Client: What is the target?

Consultant: A core-binding (CB) domain-containing protein from Hyphomicrobiales, possibly just one domain of it. The site is a mostly helical surface with a few loop residues.

Client: The target's sequence is: MKLIDVIDAYLSLQLSLGMRFESAHRLLRQFARAMGDVRMDEIRPQNVAEFLRGAGPLSATWALKHSVLSGLYRFAIAIQLVNGR

The starting design, an 83-residue minibinder, is: MVDGPEEVFKAYAKLYKEFGGDEYYDEDYKYEMKWFIRAMLKARGISEEKVEEVFNEVWNEAKNMDAYSALLIMVSIIKKALS

This is the structural model for those sequences.
């Protein structure tokens, strides 16, 4: 499944529940741009670590990035396992 | 036989701890976990009362675990509730 499709599904779910985390929306789009046109299962841990660290010194935004991406990955894994294929 | 998302999520759990993750992010996890459980169950027409029961069950088991173990417990309990 393409990363962008997983992100779109995750964000649509959050919106349907009344969640309004605009920073999460922006971060997930940044993540998609950084990873490129890839399937979610093609992303490696080191790619994610580089995104979390960013271009400069480690900052408080690391924690926000981690939280948002953890939620995305929890969603992706849980959907896959719950749907039982 | 690729399990890329799970491998990445395991790395997140390690990075979280290594970067100083603590109780502050445990509350963020709790919040997201409840919203995720609600989303999965409400899509199947399950009542909010049942959502609360499932969330409490997951949290009571997961609150002493690392994030990956908590994810697996959450999935197990969600699947039981959906069966």
């Amino acid at each position: 499944m393409k990363l962008i499709d997983v992100i779109d599904a995750y964000l649509s779910l959050q919106l349907s529940l009344g969640m309004r985390f605009e920073s999460a929306h922006r971060l997930l789009r940044q993540f998609a741009r950084a990873m490129g046109d890839v399937r979610m299962d093609e992303i490696r841990p080191q790619n994610v670590a580089e995104f979390l660290r960013g271009a400069g010194p480690l900052s408080a935004t690391w924690a926000l990035k981690h939280s948002v991406l953890s939620g995305l990955y929890r969603f992706a894994i849980a959907i896959q396992l719950v749907n039982g294929r | 036989m690729v399990d890329g998302p799970e491998e990445v999520f395991k790395a997140y759990a390690k990075l979280y701890k290594e970067f100083g993750g603590d109780e502050y992010y445990d509350e963020d996890y709790k919040y997201e976990m409840k919203w995720f459980i609600r989303a999965m169950l409400k899509a199947r027409g399950i009542s909010e009362e049942k959502v609360e029961e499932v969330f409490n069950e997951v949290w009571n088991e997961a609150k002493n675990m690392d994030a990956y173990s908590a994810l697996l417990i959450m999935v197990s309990i969600i699947k039981k509730a959906l069966s």

Consultant: All the structures, and every verdict on whether binding rises, falls or holds, are computed rather than measured.

Client: In the first round, is predicted binding gained or reduced with Y12N, F19Y and L71Y?

Consultant: Greatly reduced. Originally, binder Tyr12 lies against target Val48, Leu52, Leu69 and Tyr73, binder Phe19 against target Leu58 and Trp62, and binder Leu71 against target Arg74 and Ile77. All three mutations add polarity at largely greasy contacts, but the variant has no reliable placement, and none can be singled out.

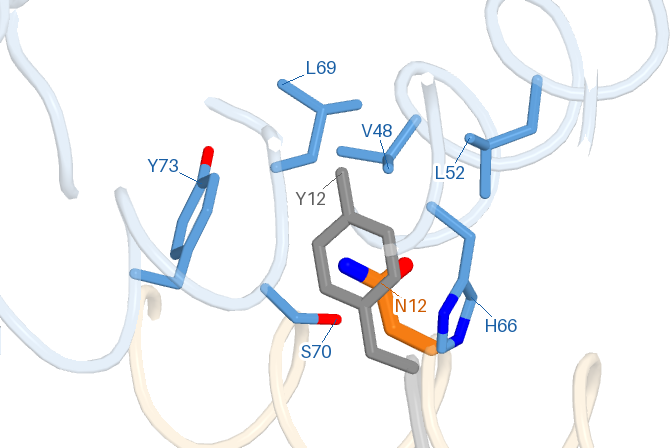
Y12N near target Val48, Leu52 and Tyr73, with the old side chain gray, the new one orange and target residues blue. These views use one predicted model apiece and draw its polar contacts as dashes; only those that persist from model to model count as bonds in the text.

Client: Is Y12R alone predicted to harm or help the complex?

Consultant: It's very harmful, leaving no dependable bound arrangement. The hydrophobic patch around target Val48 and Leu69 probably cannot accommodate a charge where the binder's ring was.

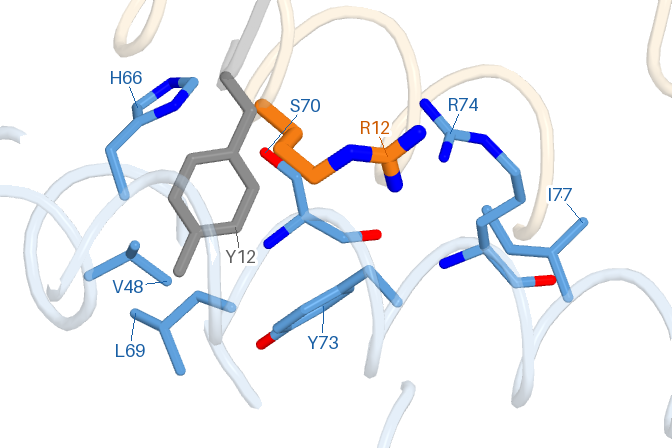
Y12R with target Val48, Leu69 and Tyr73.

Client: After F9D, F19A and K79Q, is the binder predicted to be worse than the running best?

Consultant: Yes, far worse, and its position is uncertain. The binder gives up Phe9's ring against target Tyr73 and Ile77, Phe19's ring against target Trp62, and Lys79, which hydrogen-bonds to the target's Leu81 backbone. Losing two aromatic contacts is a plausible cause.

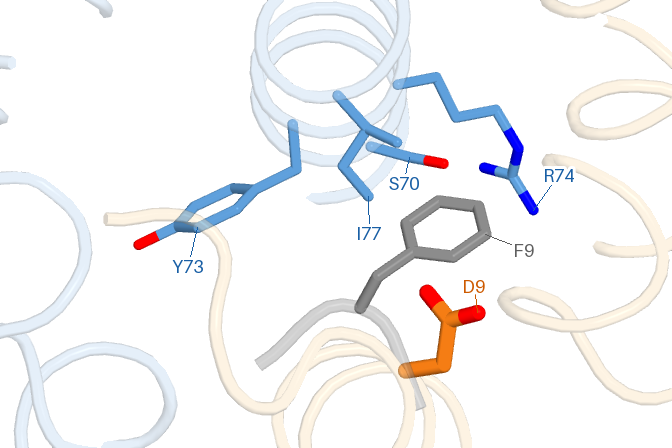
F9D with target Ser70, Tyr73 and Ile77.

Client: Compared with the running best, does A39I improve predicted binding?

Consultant: No, it declines. Binder Ala39, in helix 2, touches target Leu13, while the isoleucine version finds no convincing fit. Branching close to the backbone may be awkward here.

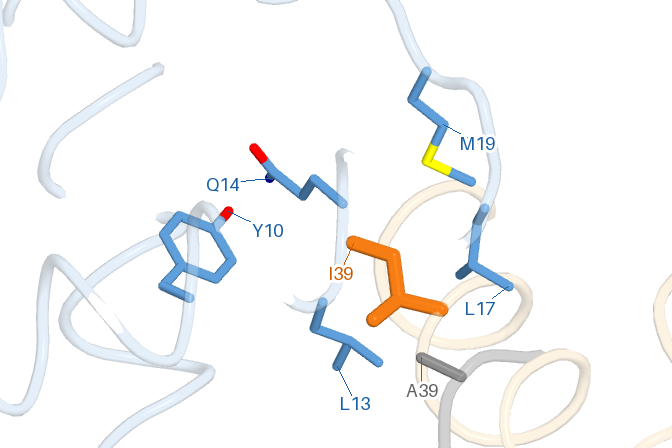
A39I with target Tyr10, Leu13 and Gln14.

Client: Are P5Y and A39L likely to reinforce the interaction?

Consultant: Yes, likely reinforced, and this becomes the running best. Binder Tyr5 keeps proline's contacts with target Asp41, Tyr73 and Ile77 and adds Met40, Ala76 and Gln80. Binder Leu39 reaches beyond target Leu13 to Tyr10, Gln14 and Met19. Both appear to cover more surface, though their shares are unknown. Binder Glu32 loses its salt bridge to target Arg74.

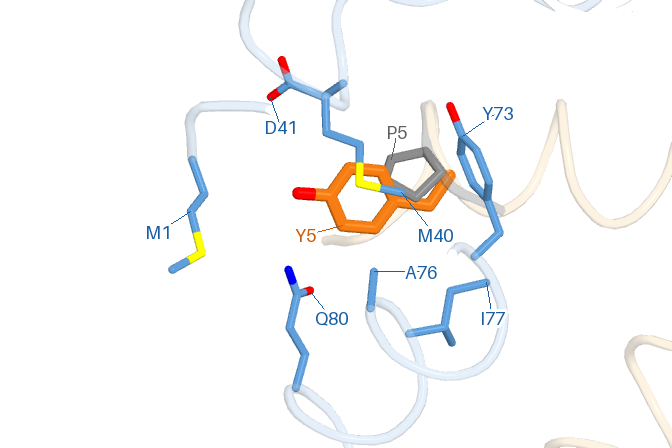
P5Y with target Met40, Tyr73, Ala76 and Gln80.

Client: Do V8R and L15Y gain or reduce predicted binding?

Consultant: They reduce it sharply, with no trustworthy complex. In helix 1, binder Val8 sits against target Arg44, Pro45 and Tyr73, and binder Leu15 against target Ala49 and Leu52. Both replacements may be too bulky, and the new arginine could repel target Arg44.

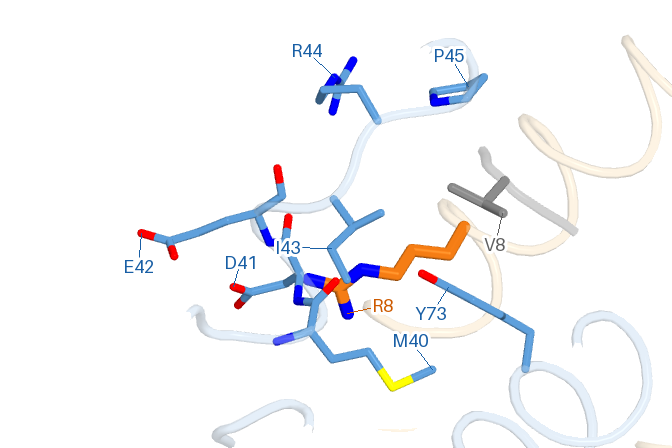
V8R laid onto the earlier design's pose, with target Arg44, Pro45 and Tyr73.

Client: Are E7I and E32V harmful or helpful in the model?

Consultant: Very harmful. Binder Glu7 forms a salt bridge with target Arg44, and binder Glu32 a hydrogen bond with target Ser67. Hydrocarbon side chains can make neither, but without a credible placement it's unclear which loss matters.

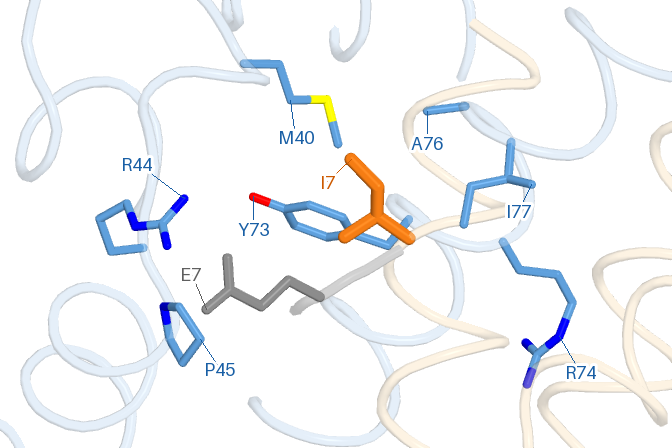
E7I laid onto the earlier design's pose, with target Arg44 and Pro45.

Client: Do G4A, Y12L and Y29M make a worse binder than the running best?

Consultant: No, it's predicted to bind better, and all three carry forward. Binder Ala4 rests against target Asp41, which glycine only grazed. Binder Leu12 gives up target Tyr73 but keeps Val48, Leu69, Ser70 and the backbone hydrogen bond to His66. Binder Met29 makes no lasting contact, where tyrosine brushed target Arg74. Leucine seems to suit the greasy patch, and alanine may steady helix 1, but neither is isolated.

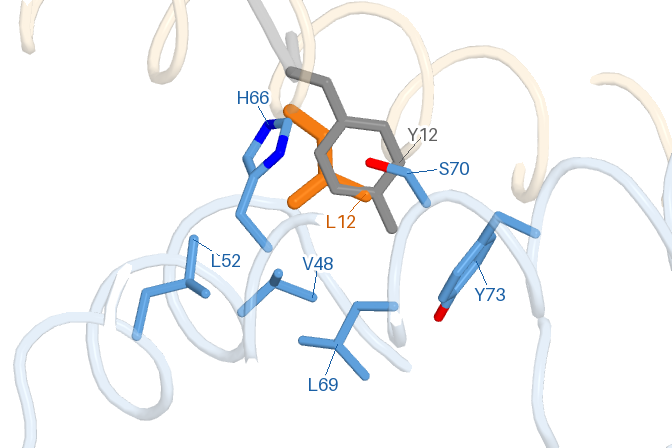
Y12L with target Val48, His66 and Leu69.

Client: Does predicted binding improve on the running best with Y5K, E6A and A43L?

Consultant: No, it falls steeply, and the model cannot settle on a complex. Binder Tyr5's broad footprint, including target Met40 and Tyr73, seems the biggest thing to lose. However, binder Glu6 also touches target Ile77, and enlarging binder Ala43 could crowd target Leu13.

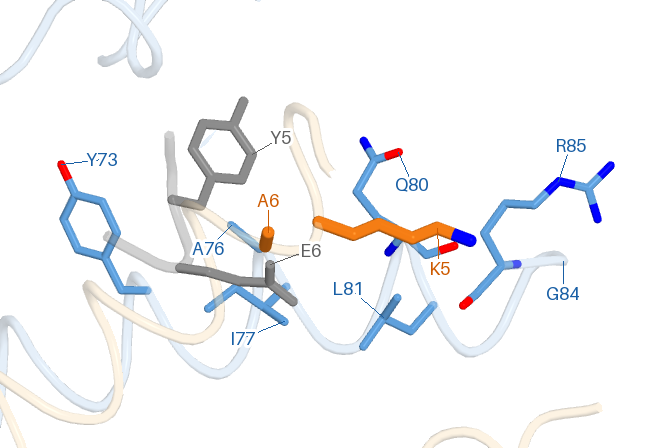
Y5K and E6A laid onto the earlier design's pose, with target Tyr73, Ile77 and Gln80.

Client: Is the interaction likely to be reinforced by F36L and K79Y?

Consultant: No, likely badly undermined. Binder Leu36 keeps target Arg74 and Phe75 but loses Ala78. Binder Tyr79 meets target Arg85, giving up lysine's contact with target Val82 and hydrogen bond to the Leu81 backbone. Binder Leu39 also leaves target Tyr10 and Gln14, suggesting that helix 2 sits differently.

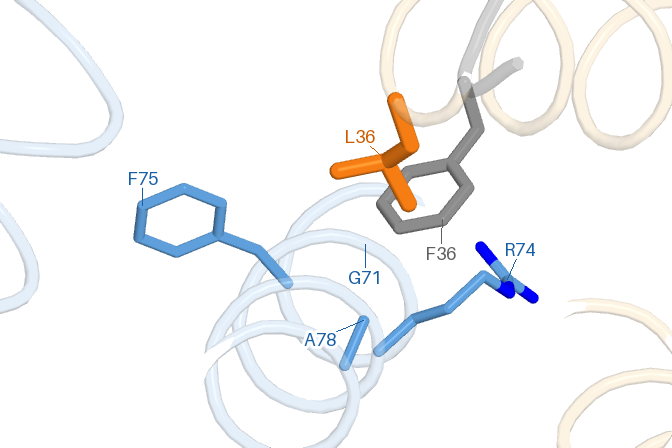
F36L with target Arg74, Phe75 and Ala78.

Client: Is predicted binding gained or reduced with V8D?

Consultant: Reduced. Binder Asp8 hydrogen-bonds to target Tyr73 and stays by Val48, trading Pro45 for Ile43. That bond probably doesn't repay the cost of stripping water from a charge in such nonpolar surroundings.

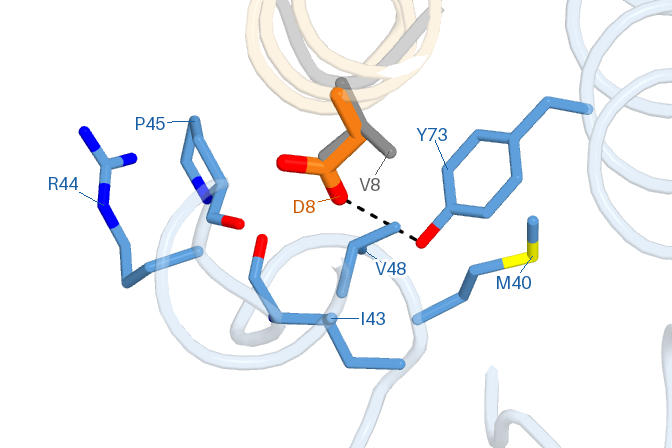
V8D with target Ile43, Val48 and Tyr73.

Client: Should we expect F19R to be harmful or helpful?

Consultant: Neither; it's roughly neutral, so the running best stays. Binder Arg19 loses phenylalanine's contact with target Leu58 but still lies against Trp62. Arginine's long stem and flat, charged tip can suit an aromatic ring, which may explain the tolerance.

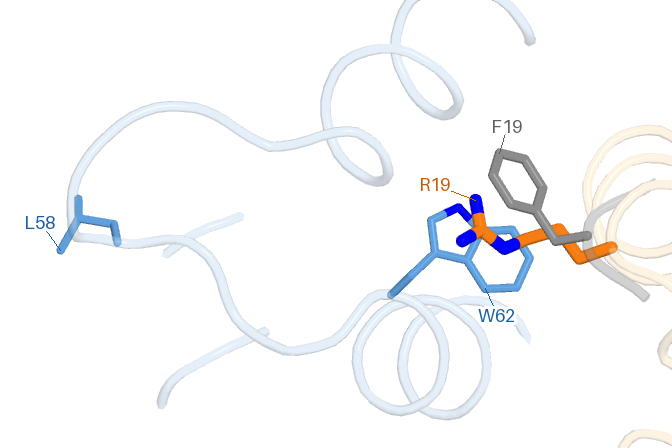
F19R with target Leu58 and Trp62.

Client: Is the binder worse than the running best after M1K and L71D?

Consultant: Yes, it's predicted to bind worse. Binder Lys1 lacks the backbone hydrogen bond that methionine made to target Asp41. Binder Asp71, in helix 4, gains a salt bridge with target Arg74 but loses leucine's contact with Ile77. The new charge pair apparently doesn't cover the losses.

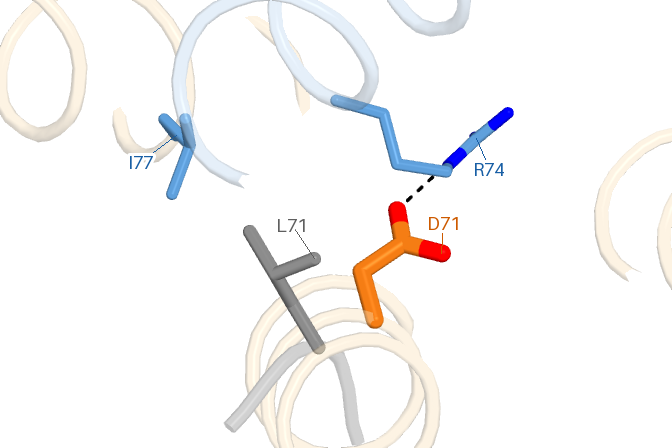
L71D with target Arg74 and Ile77.

Client: Against the running best, do M1Y, L12I and F36W improve predicted binding?

Consultant: No, it declines drastically, with no reliable placement. Isoleucine may fit the target's Val48 and Leu69 patch less well than binder Leu12, and tryptophan may be too large beside target Phe75. Binder Met1's bond to target Asp41 is also at stake, so the cause stays open.

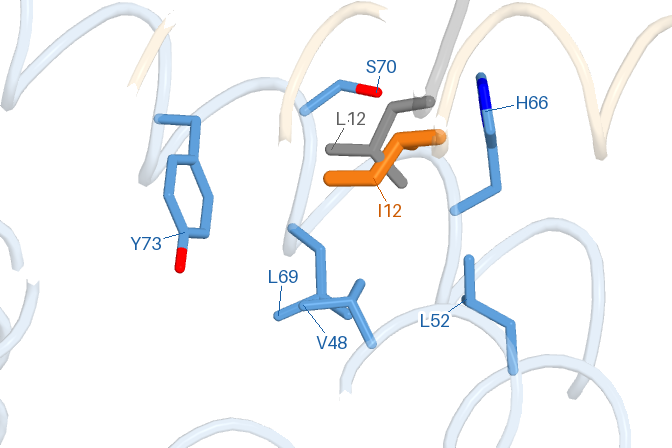
L12I with target Val48, His66 and Leu69.

Client: Are F9Y, D22E and L39S likely to reinforce the interaction?

Consultant: No, it's likely left as is, and none is kept. Binder Tyr9 adds target Ser70 to phenylalanine's contacts with Tyr73, Arg74 and Ile77. Binder loop position 22 makes no lasting contact either way, while binder Ser39 loses all of leucine's. A gain and a loss may be cancelling.

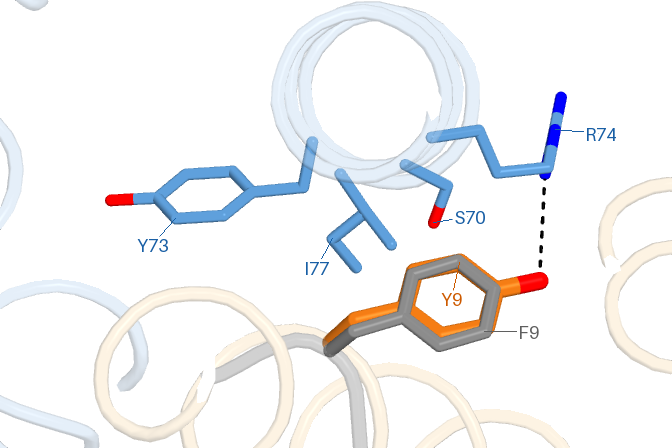
F9Y with target Ser70, Tyr73, Arg74 and Ile77.

Client: With E7D and F36W, is predicted binding gained or reduced?

Consultant: Reduced. Binder Asp7 keeps the salt bridge to target Arg44 but no longer reaches Pro45. Binder Trp36 loses target Ala78, and binder Leu39 slips from target Tyr10 and Gln14. The F36L variant shows the same pattern, hinting that phenylalanine seats helix 2 best.

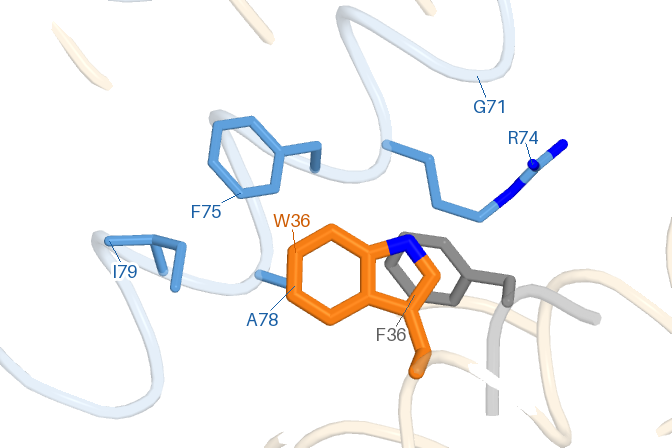
F36W with target Arg74, Phe75 and Ala78.

Client: Are V8L, L12N and F19A predicted to harm or help?

Consultant: They do great harm, and the binder shifts. Its Leu8 takes over contacts with target His66 and Leu69 from position 12, its Asn12 moves toward target Trp62, and its Ala19 loses steady contact. Helix 1 seems to slide so that a leucine still fills the greasy patch.

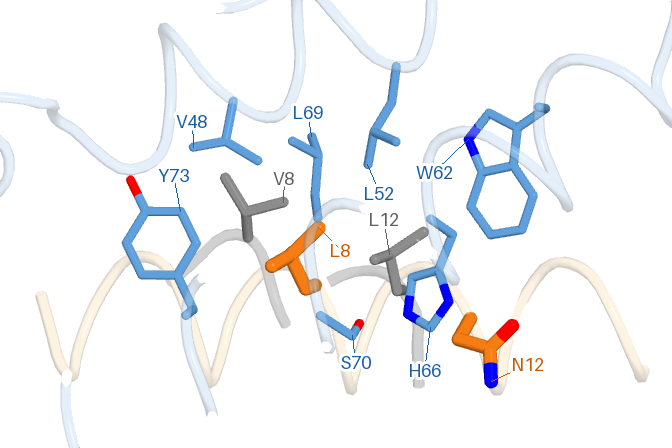
V8L and L12N, with the old binder laid onto the new pose, near target Trp62, His66 and Leu69.

Client: Does F9Y alone make a worse binder than the running best?

Consultant: No, it's predicted to bind better and becomes the running best. Binder Tyr9 keeps the ring contacts with target Tyr73, Arg74 and Ile77, adds Ser70, and hydrogen-bonds to Arg74. The hydroxyl seems to add a polar link without sacrificing packing. This suggests that its earlier companions, more probably L39S, masked a benefit.

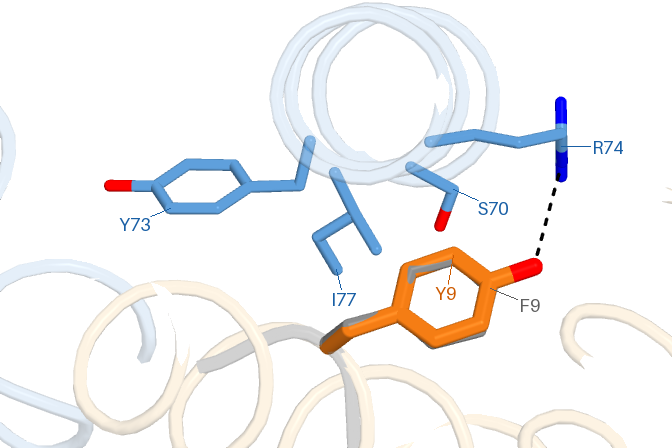
F9Y with target Ser70, Tyr73, Arg74 and Ile77.

Client: Compared with the running best, do E7R, D28Q and L82I improve predicted binding?

Consultant: Yes, it improves, and all three are kept. Binder Arg7 loses the salt bridge to target Arg44, binder Gln28 only brushes target Ser67, and binder Ile82, like leucine, just grazes target Val82. Those contacts don't explain the gain. Elsewhere, binder Val8 regains target Arg44, and binder Lys42 hydrogen-bonds to the target's Leu17 backbone.

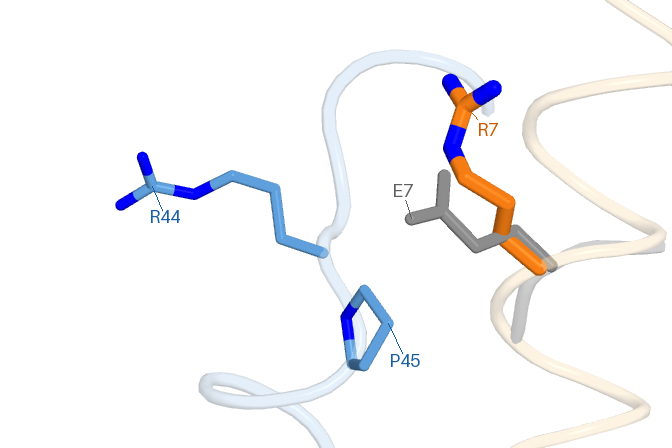
E7R with target Arg44 and Pro45.

Client: Which design is best overall?

Consultant: That one, combining G4A, P5Y, E7R, F9Y, Y12L, D28Q, Y29M, A39L and L82I. It has a confidently modelled interface and is predicted to bind far better than the start.

Its sequence is: MVDAYERVYKALAKLYKEFGGDEYYDEQMKYEMKWFIRLMLKARGISEEKVEEVFNEVWNEAKNMDAYSALLIMVSIIKKAIS

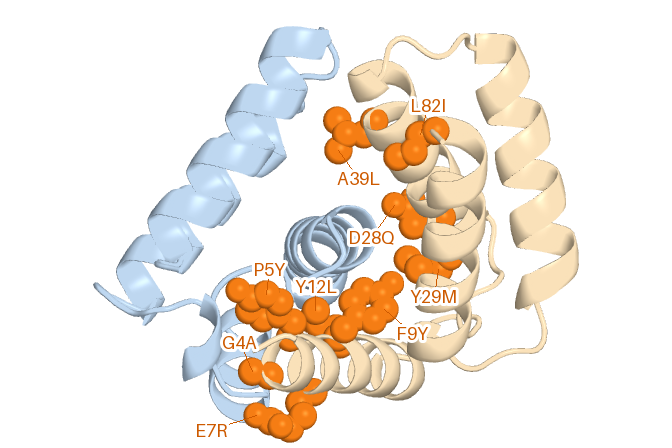
The final complex, with the target pale blue, the binder pale orange and side chains that differ from the start as orange spheres.

Client: What does this target want from a binder?

Consultant: The predictions favor broad hydrophobic coverage with a few polar links. On binder helix 1, that means tyrosine at 5 across target Met40, Tyr73 and Ile77, tyrosine at 9 bonding to target Arg74, and valine at 8 and leucine at 12 by target Val48. Position 19 accepts phenylalanine or arginine against target Trp62.

On binder helix 2, they favor Phe36 against target Phe75 and Ala78, Leu39 against target Leu13, and Glu32 beside target Ser67 and Arg74. On helix 4, they favor Leu71 against target Ile77 and Lys79 bonding to the target's Leu81 backbone. Apart from Tyr9, Val8 and position 19, these preferences rest mainly on combined mutations.

The predicted hazards are charges at binder 8 or 12, isoleucine at 39 and, less certainly, resizing Phe36. The salt bridge to target Arg44 appears dispensable, and the predictions discourage trading hydrophobic contact for a new charge pair.